# A minibinder for the ascorbate-specific PTS system EIIA component

The binder covers a stretch of loops and neighboring helical surface on the ascorbate-specific PTS system EIIA component from Spirochaetaceae. Aromatic, aliphatic and charged side chains all lie on this face of the target.

Target sequence: MPSFVQRLVDAGTVATGVAARDWEEAIRSGGKMMVDAGLCESRYIDAIIENHKNFGPYFIVAPGIAMPHAKPENGVLKTGYAFVMLHTPVAFGDEENDPVDMLIFAGAVNREEHNEEVVAQVAELCDSDEYIGRLRASSNRDEVIAVLKDFDRAFQAGELE

Starting binder sequence: PSEIMKNIQKVLDILREAAPYGNEEELYALLKELVKKYLPDEPPGILEVIWTKFMRWYRKNYR

Predicted complex (target, then binder):
């Protein structure tokens, strides 16, 4: 199965410098990339926003890092991910982890395609102070992609601490 | 904090206590059962969210 980073690169769903004034704008602006890549319909992004309104900020997985989700039936077309860095961090309502500057959008057509291996790769990335620091220091999309590719190489080689 | 956030923490606590006694596949199966019990509304992506939080802790302690 393709790695998390391989899926991002293949879909071209990496963005940095994304402007947003609040969490809703962050989800809409960042989520548009998923729609434009043909991974989901716009109603999937609407469903993510509704989930935040209904359940609160449950998808903030680490300091500054959100994993927005909705149900596959809310418009997932192909299993895929998007990696989005905000220009300015925004509050999502999780005092411990706010503000958020990174969003990892996920959509899977079924649970088997968003499996433990991909989640482990995301978890390892989110736990890596080195790689998160390098991502936050990146100035453009190409630099972000280069950091992600280096992470993927190191993860696959078993070199991460 | 919402009841959902409180119950997420409860699931995480149980997983962490169980960690010495299972491999990752067994712990993921436990997560699925705990979500049915404590998070019956099942917010979308809740398994992935809780597993990501747990795996960050787990990899520091059980690499």
């Amino acid at each position: 199965m393709p790695s998390f980073v391989q899926r991002l690169v293949d879909a071209g769903t990496v963005a940095t410098g994304v402007a947003a004034r609040d969490w809703e704008e962050a989800i809409r602006s960042g989520g548009k990339m998923m729609v434009d890549a043909g991974l989901c319909e716009s109603r999937y992004i609407d469903a993510i926003i509704e989930n935040h309104k209904n359940f609160g900020p449950y998808f903030i997985v680490a300091p500054g890092i959100a994993m927005p989700h909705a149900k596959p039936e809310n418009g997932v077309l192909k299993t895929g991910y998007a990696f989005v860095m905000l220009h300015t961090p925004v509050a999502f309502g999780d005092e411990e982890n706010d503000p958020v500057d990174m969003l990892i959008f996920a959509g899977a057509v079924n649970r088997e395609e968003h499996n433990e291996e991909v989640v482990a790769q995301v978890a390892e990335l989110c736990d890596s102070d080195e790689y998160i620091g390098r991502l936050r220091a990146s100035s453009n999309r190409d630099e972000v992609i280069a950091v992600l590719k280096d992470f993927d190489r190191a993860f696959q080689a078993g070199e991460l601490e | 904090p919402s009841e959902i956030m409180k119950n997420i923490q409860k699931v995480l606590d149980i997983l962490r206590e169980a960690a010495p006694y299972g491999n990752e596949e067994e712990l993921y199966a436990l997560l699925k059962e705990l979500v049915k019990k404590y998070l019956p509304d099942e917010p979308p992506g809740i398994l992935e969210v809780i597993w990501t939080k747990f795996m960050r802790w787990y990899r520091k302690n059980y690499r």

The binder has three helices and meets the target mainly through helix 3, the loop before it, and helix 1. Every structure here is modelled, and every verdict on binding is a prediction drawn from the modelled interface, not a measurement. Each round mutates the parent sequence, meaning the best binder so far, and is judged against it.

## Helix 3 and its approaches

Q: Round 1 combines Tyr28Glu in helix 2, Glu42Ser in the loop and Pro44Ala at the start of helix 3. What happens?

A: Computed binding goes down. Glu28 sits near the like-charged target Glu116, Ser42 loses the salt bridge to target Arg111, and Ala44 gives up proline's packing on target Asn51 and His69. Any of these could contribute.

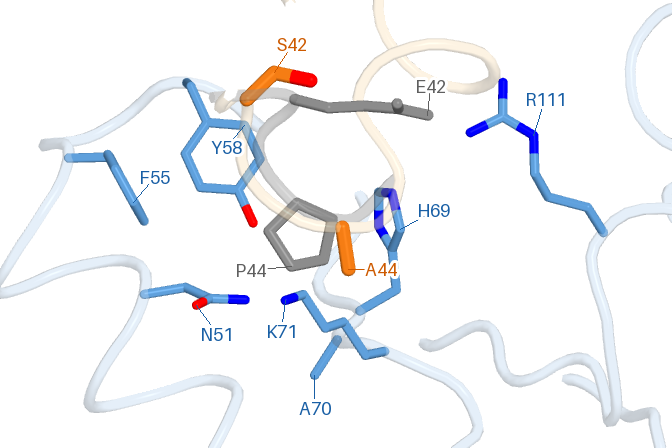
Pro44Ala and Glu42Ser near target Asn51, His69 and Arg111, with old side chains gray, new ones orange and target residues blue. These views use one predicted model apiece and draw its polar contacts as dashes; only those that persist from model to model count as bonds in the text.

Q: How does Val49Phe, in helix 3, fare in round 2?

A: It ranks far worse. Val49 rests against target Phe59 and Val61, while the mutant cannot be placed reliably. An aromatic ring may be too bulky here.

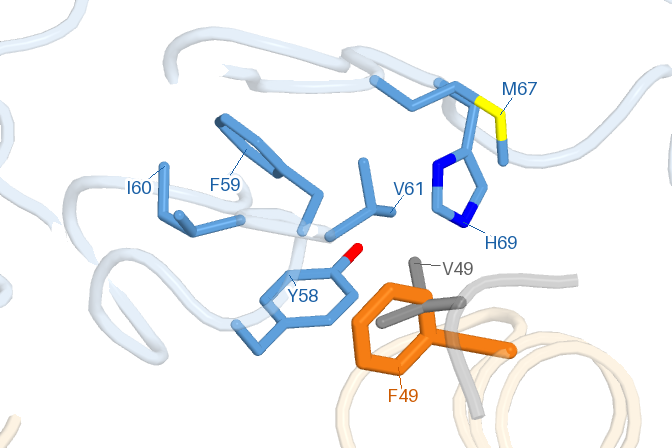
Val49Phe beside target Phe59, Val61 and Met67.

Q: What does the loop mutation Asp41Leu do in round 3?

A: The predicted effect is neutral. Both side chains only graze target Phe55, so the added hydrophobic surface probably has little to cover. The parent sequence stays.

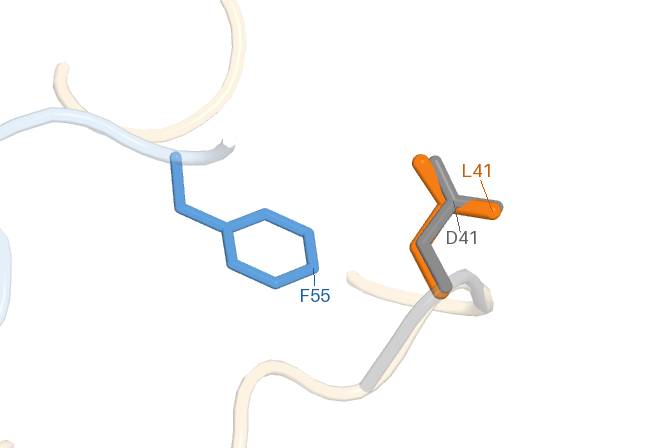
Asp41Leu near target Phe55.

Q: Round 4 puts Pro44Ala, Gly45Glu and Lys53Ile into helix 3. What follows?

A: The modelled interaction gets much weaker, with no dependable bound arrangement. In the parent sequence, Pro44 lies against target His69, Ala70 and Lys71, Gly45 brushes that histidine, and Lys53 hydrogen-bonds to the backbone of target Ile60. The three effects cannot be separated.

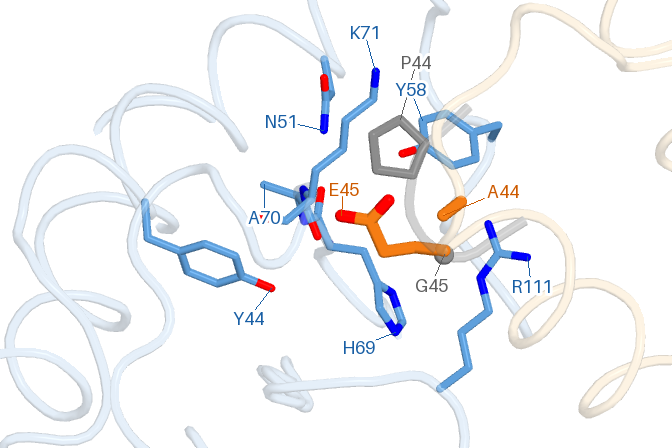
Pro44Ala and Gly45Glu, overlaid on the earlier pose, near target His69, Ala70 and Lys71.

Q: What comes of Tyr28Phe, Glu42Ser and Val49Glu in round 5?

A: Computed binding drops sharply, and the binder's position becomes uncertain. Burying a charge against target Phe59 and Val61 is a plausible cause, but Glu42's salt bridge and Tyr28's hydroxyl are removed too.

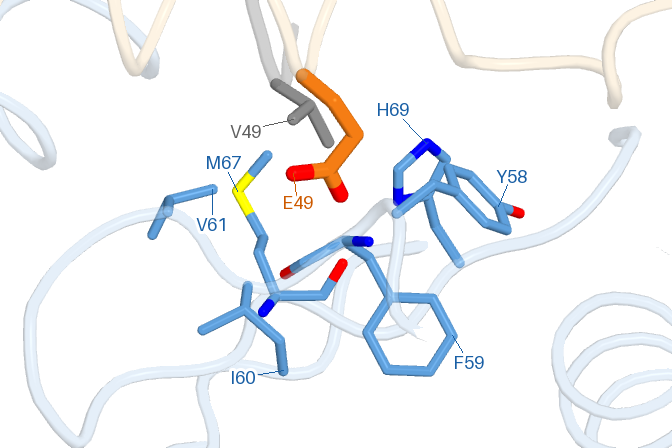
Val49Glu beside target Phe59, Val61 and Met67.

Q: Round 6 brings Pro44Lys, Trp51Phe and Thr52Val to helix 3. How does it rank?

A: It ranks worse, without a trustworthy model of the complex. In the parent sequence, Trp51 covers target Val119, and Thr52 meets target Val61, Met67 and Ala123. Disturbing these contacts, or losing proline's rigidity, could be responsible.

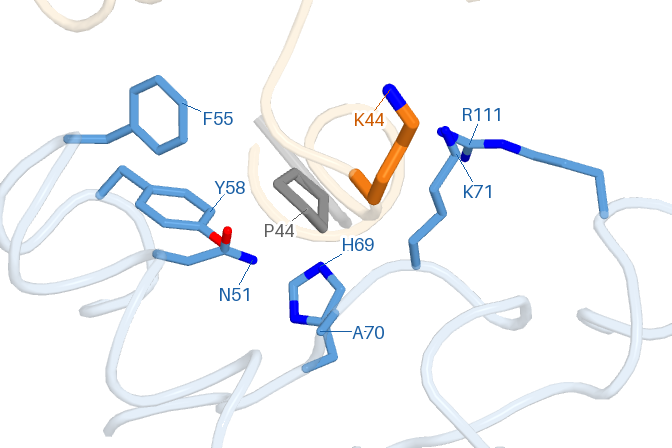
Pro44Lys near target Tyr58, His69 and Lys71.

Q: What is the effect of Tyr28His in round 7?

A: Computed binding holds about level, and the mutation is not kept. Either ring only skims target Glu116 from helix 2.

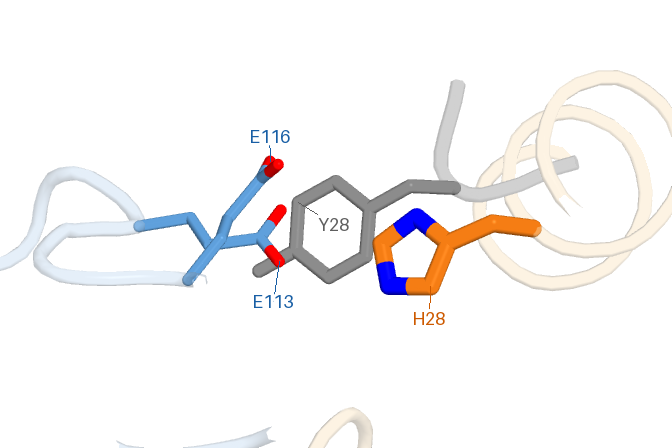
Tyr28His near target Glu113 and Glu116.

Q: Round 8 adds a methyl group early in helix 3 with Gly45Ala. What results?

A: The predicted effect is positive, and Ala45 joins the parent sequence. Alanine packs against target His69, which glycine hardly reaches, and may also steady the helix. The binder shifts: its Ser2 gains a hydrogen bond to the backbone of target Phe55, while its Pro43 leaves target Phe55 and Tyr58.

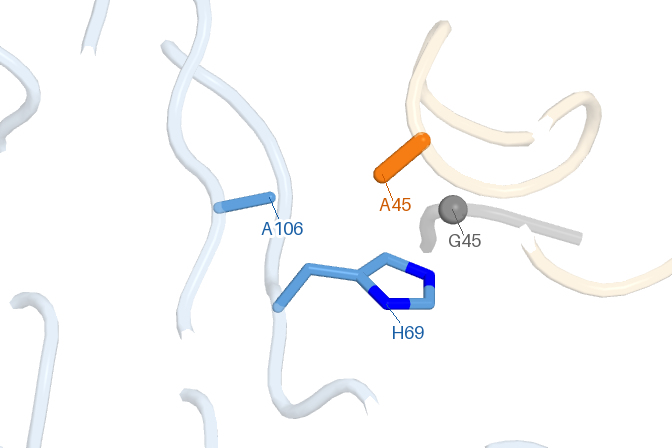
Gly45Ala beside target His69 and Ala106.

Q: What about Leu47Tyr, also in helix 3, in round 9?

A: Computed binding goes up, so Tyr47 is carried forward. Both side chains touch target His114, but binder Tyr28 and Lys32 now join in, Tyr28 with a hydrogen bond. Enclosing the histidine seems to outweigh contacts lost with target Arg111 and Tyr58.

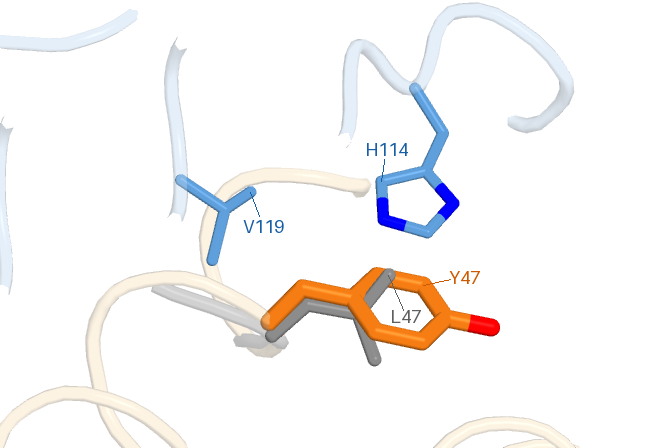
Leu47Tyr beside target His114 and Val119.

## Along the target's loops

Q: Round 10 turns to helix 1 with Met5Gln. How does the design respond?

A: It ranks far worse, with no clear docking position. Met5 lies across target Gly56, Pro57 and Tyr58, a largely nonpolar surface that probably suits methionine better than a polar amide.

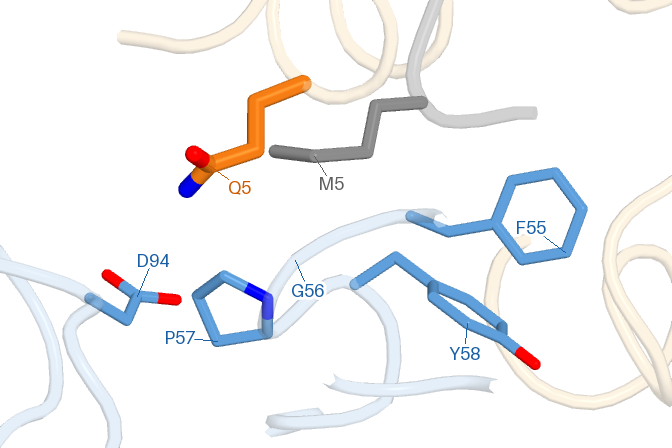
Met5Gln near target Gly56, Pro57 and Tyr58.

Q: What do Asp41Ser, Pro44Glu and Arg56Met do together in round 11?

A: The predicted effect is strongly negative, and the bound geometry is unresolved. By now, Asp41 forms a salt bridge with target Arg111, Pro44 sits against target Glu113, and Arg56 in helix 3 pairs with target Asp127. Removing those bridges while bringing acids together may explain the drop.

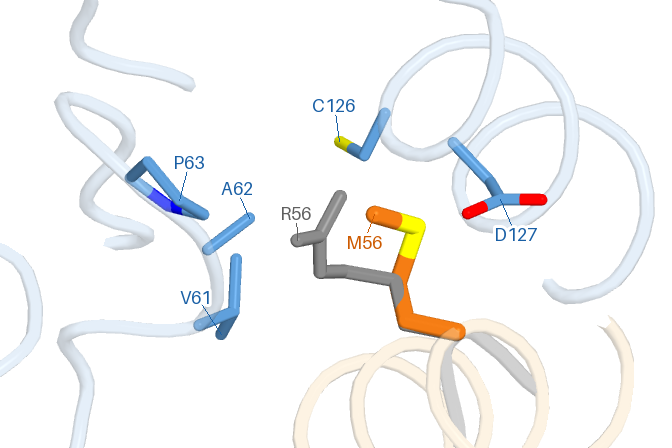
Arg56Met, overlaid on the earlier pose, near target Ala62, Pro63 and Asp127.

Q: How does Lys53Ile fare alone, in round 12?

A: Computed binding falls steeply, and no reliable placement emerges. Lysine touches target Val61 and donates a hydrogen bond to the backbone of target Ile60. Isoleucine's side chain cannot make that bond, which may matter in this parent sequence.

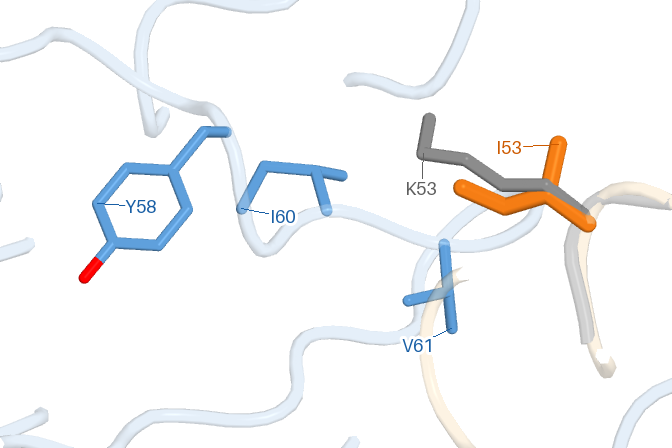
Lys53Ile, overlaid on the earlier pose, near target Ile60 and Val61.

## Facing the target's helical valines

Q: Round 13 makes Glu48Leu in helix 3. What changes?

A: The rank is about the same, so the parent sequence stands. Glutamate hydrogen-bonds to target Tyr81 and touches target Met67, Val119 and Val122. Leucine keeps the valines and reaches target His114, but binder Tyr28 and Lys32 release that histidine. Gains and losses appear to cancel.

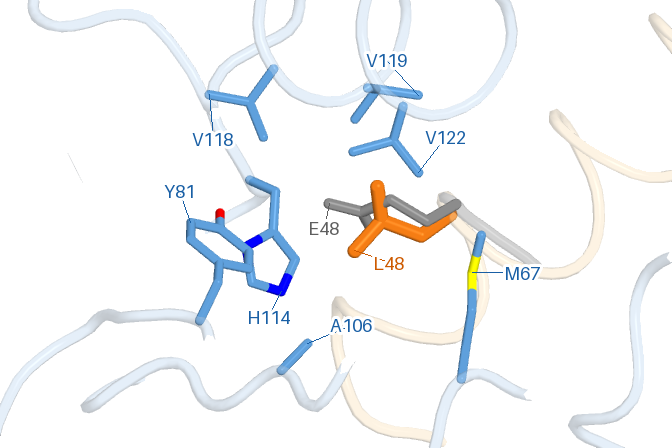
Glu48Leu among target Tyr81, His114, Val119 and Val122.

Q: Round 14 joins Ala29Lys, in helix 2, with Glu48Leu and Lys53Ile. What is the outcome?

A: The modelled interaction gets stronger, and all three mutations enter the parent sequence. Leu48 nestles against target Val118, Val119 and Val122, Ile53 rests on target Val61, and binder Val49 and Thr52 gain target Met67. The hydrogen bonds from positions 48 and 53 disappear, as does Arg56's salt bridge.

A more continuous hydrophobic face may compensate, which would explain why Ile53 is tolerated here but not in round 12. Lys29 makes no lasting target contact, yet its role is untested, so no single mutation earns the credit.

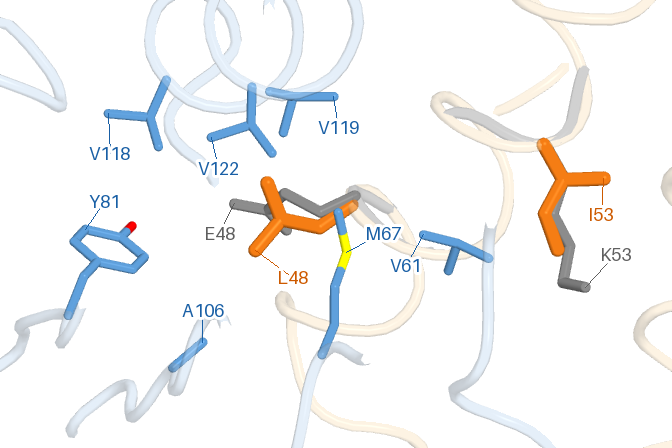
Glu48Leu and Lys53Ile with target Val61, Val118, Val119 and Val122.

## Around the ends of helix 3

Q: What does Arg59Lys, late in helix 3, do in round 15?

A: Computed binding is essentially unchanged, and Arg59 stays. Arginine bridges to target Glu124 and Asp127. Lysine keeps the first bridge and adds a hydrogen bond to the backbone of target Glu161, apparently an even trade.

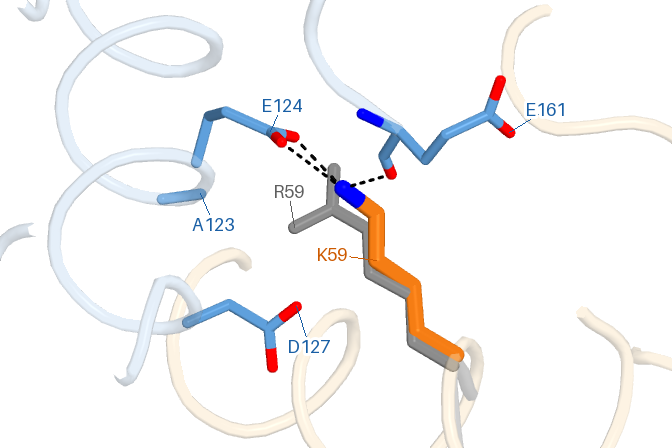
Arg59Lys near target Glu124, Asp127 and Glu161.

Q: Round 16 alters the loop before helix 3 with Pro43Val. How does it compare?

A: It ranks worse. Valine adds target Ala70 and Pro72 to proline's contacts with target His69 and Lys71, but elsewhere the binder loses contacts with target Arg111, Glu113 and Val118. Proline may help by holding the loop's shape.

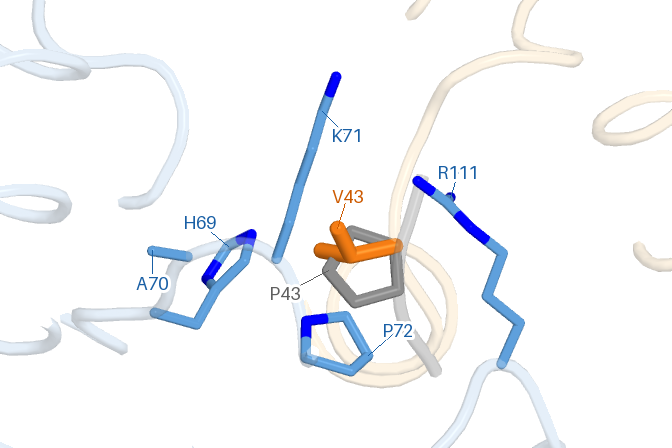
Pro43Val beside target His69, Ala70, Lys71 and Pro72.

Q: What follows from Arg56Glu in round 17?

A: The modelled interaction becomes far weaker. Arginine lies against target Ala62 and Asp127, whereas glutamate brings a negative charge beside that aspartate. Repulsion is the likely cause, and contacts with target His114 are also lost.

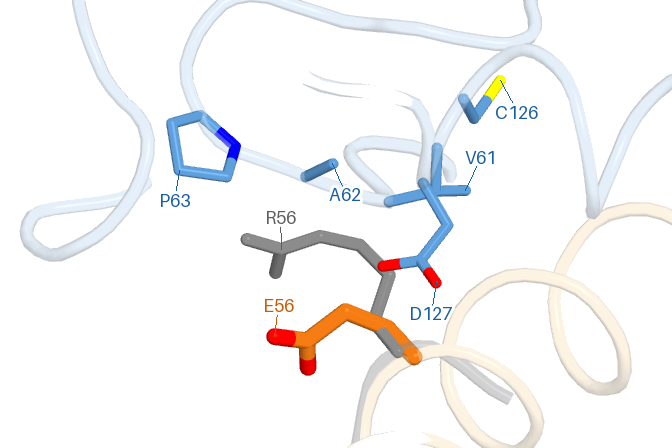
Arg56Glu near target Ala62 and Asp127.

Q: Round 18 lengthens a loop side chain with Asp41Glu. What happens?

A: The predicted effect is negligible, and Asp41 remains. Both residues make a backbone hydrogen bond to target Arg111, which presumably depends little on side-chain length.

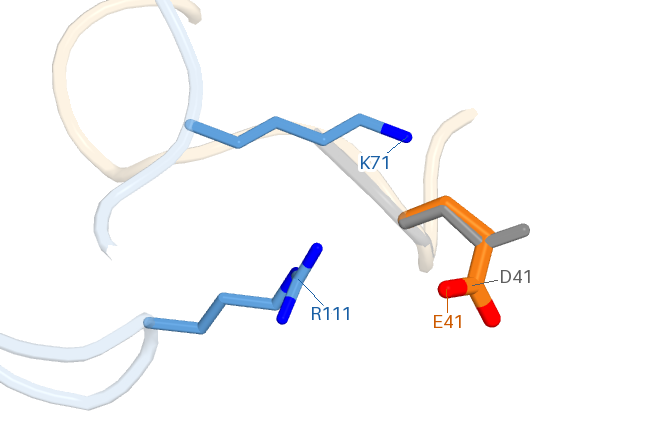
Asp41Glu near target Lys71 and Arg111.

## What this target wants

The best design comes from round 14. It carries Ala29Lys, Gly45Ala, Leu47Tyr, Glu48Leu and Lys53Ile, and ranks far better than the start.

Final binder sequence: PSEIMKNIQKVLDILREAAPYGNEEELYKLLKELVKKYLPDEPPAIYLVIWTIFMRWYRKNYR

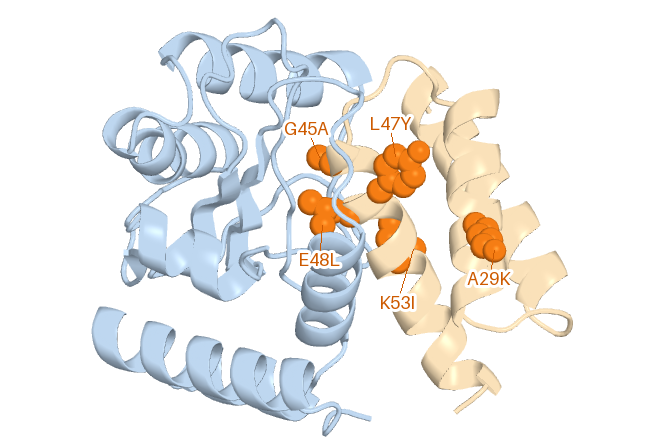
The final complex, with the target pale blue, the binder pale orange and mutated side chains as orange spheres.

The predictions favor a closely fitted, mostly hydrophobic face on binder helix 3: alanine at 45 against target His69, valine at 49 against target Phe59 and Val61, and tyrosine at 47 beside target His114. Binder Trp51 and Thr52 extend this face, though neither is tested alone. Leu48 and Ile53 are favored as a package with Lys29.

Around that core, the predictions favor methionine at binder position 5, proline at 43, and arginine at 56 near target Asp127. Position 59 accepts arginine or lysine, and position 41 tolerates both single mutations tried.

They argue against a bulky ring, and probably a charge, at binder position 49, a polar amide at 5, an acid at 56, and replacing Lys53 with isoleucine on its own.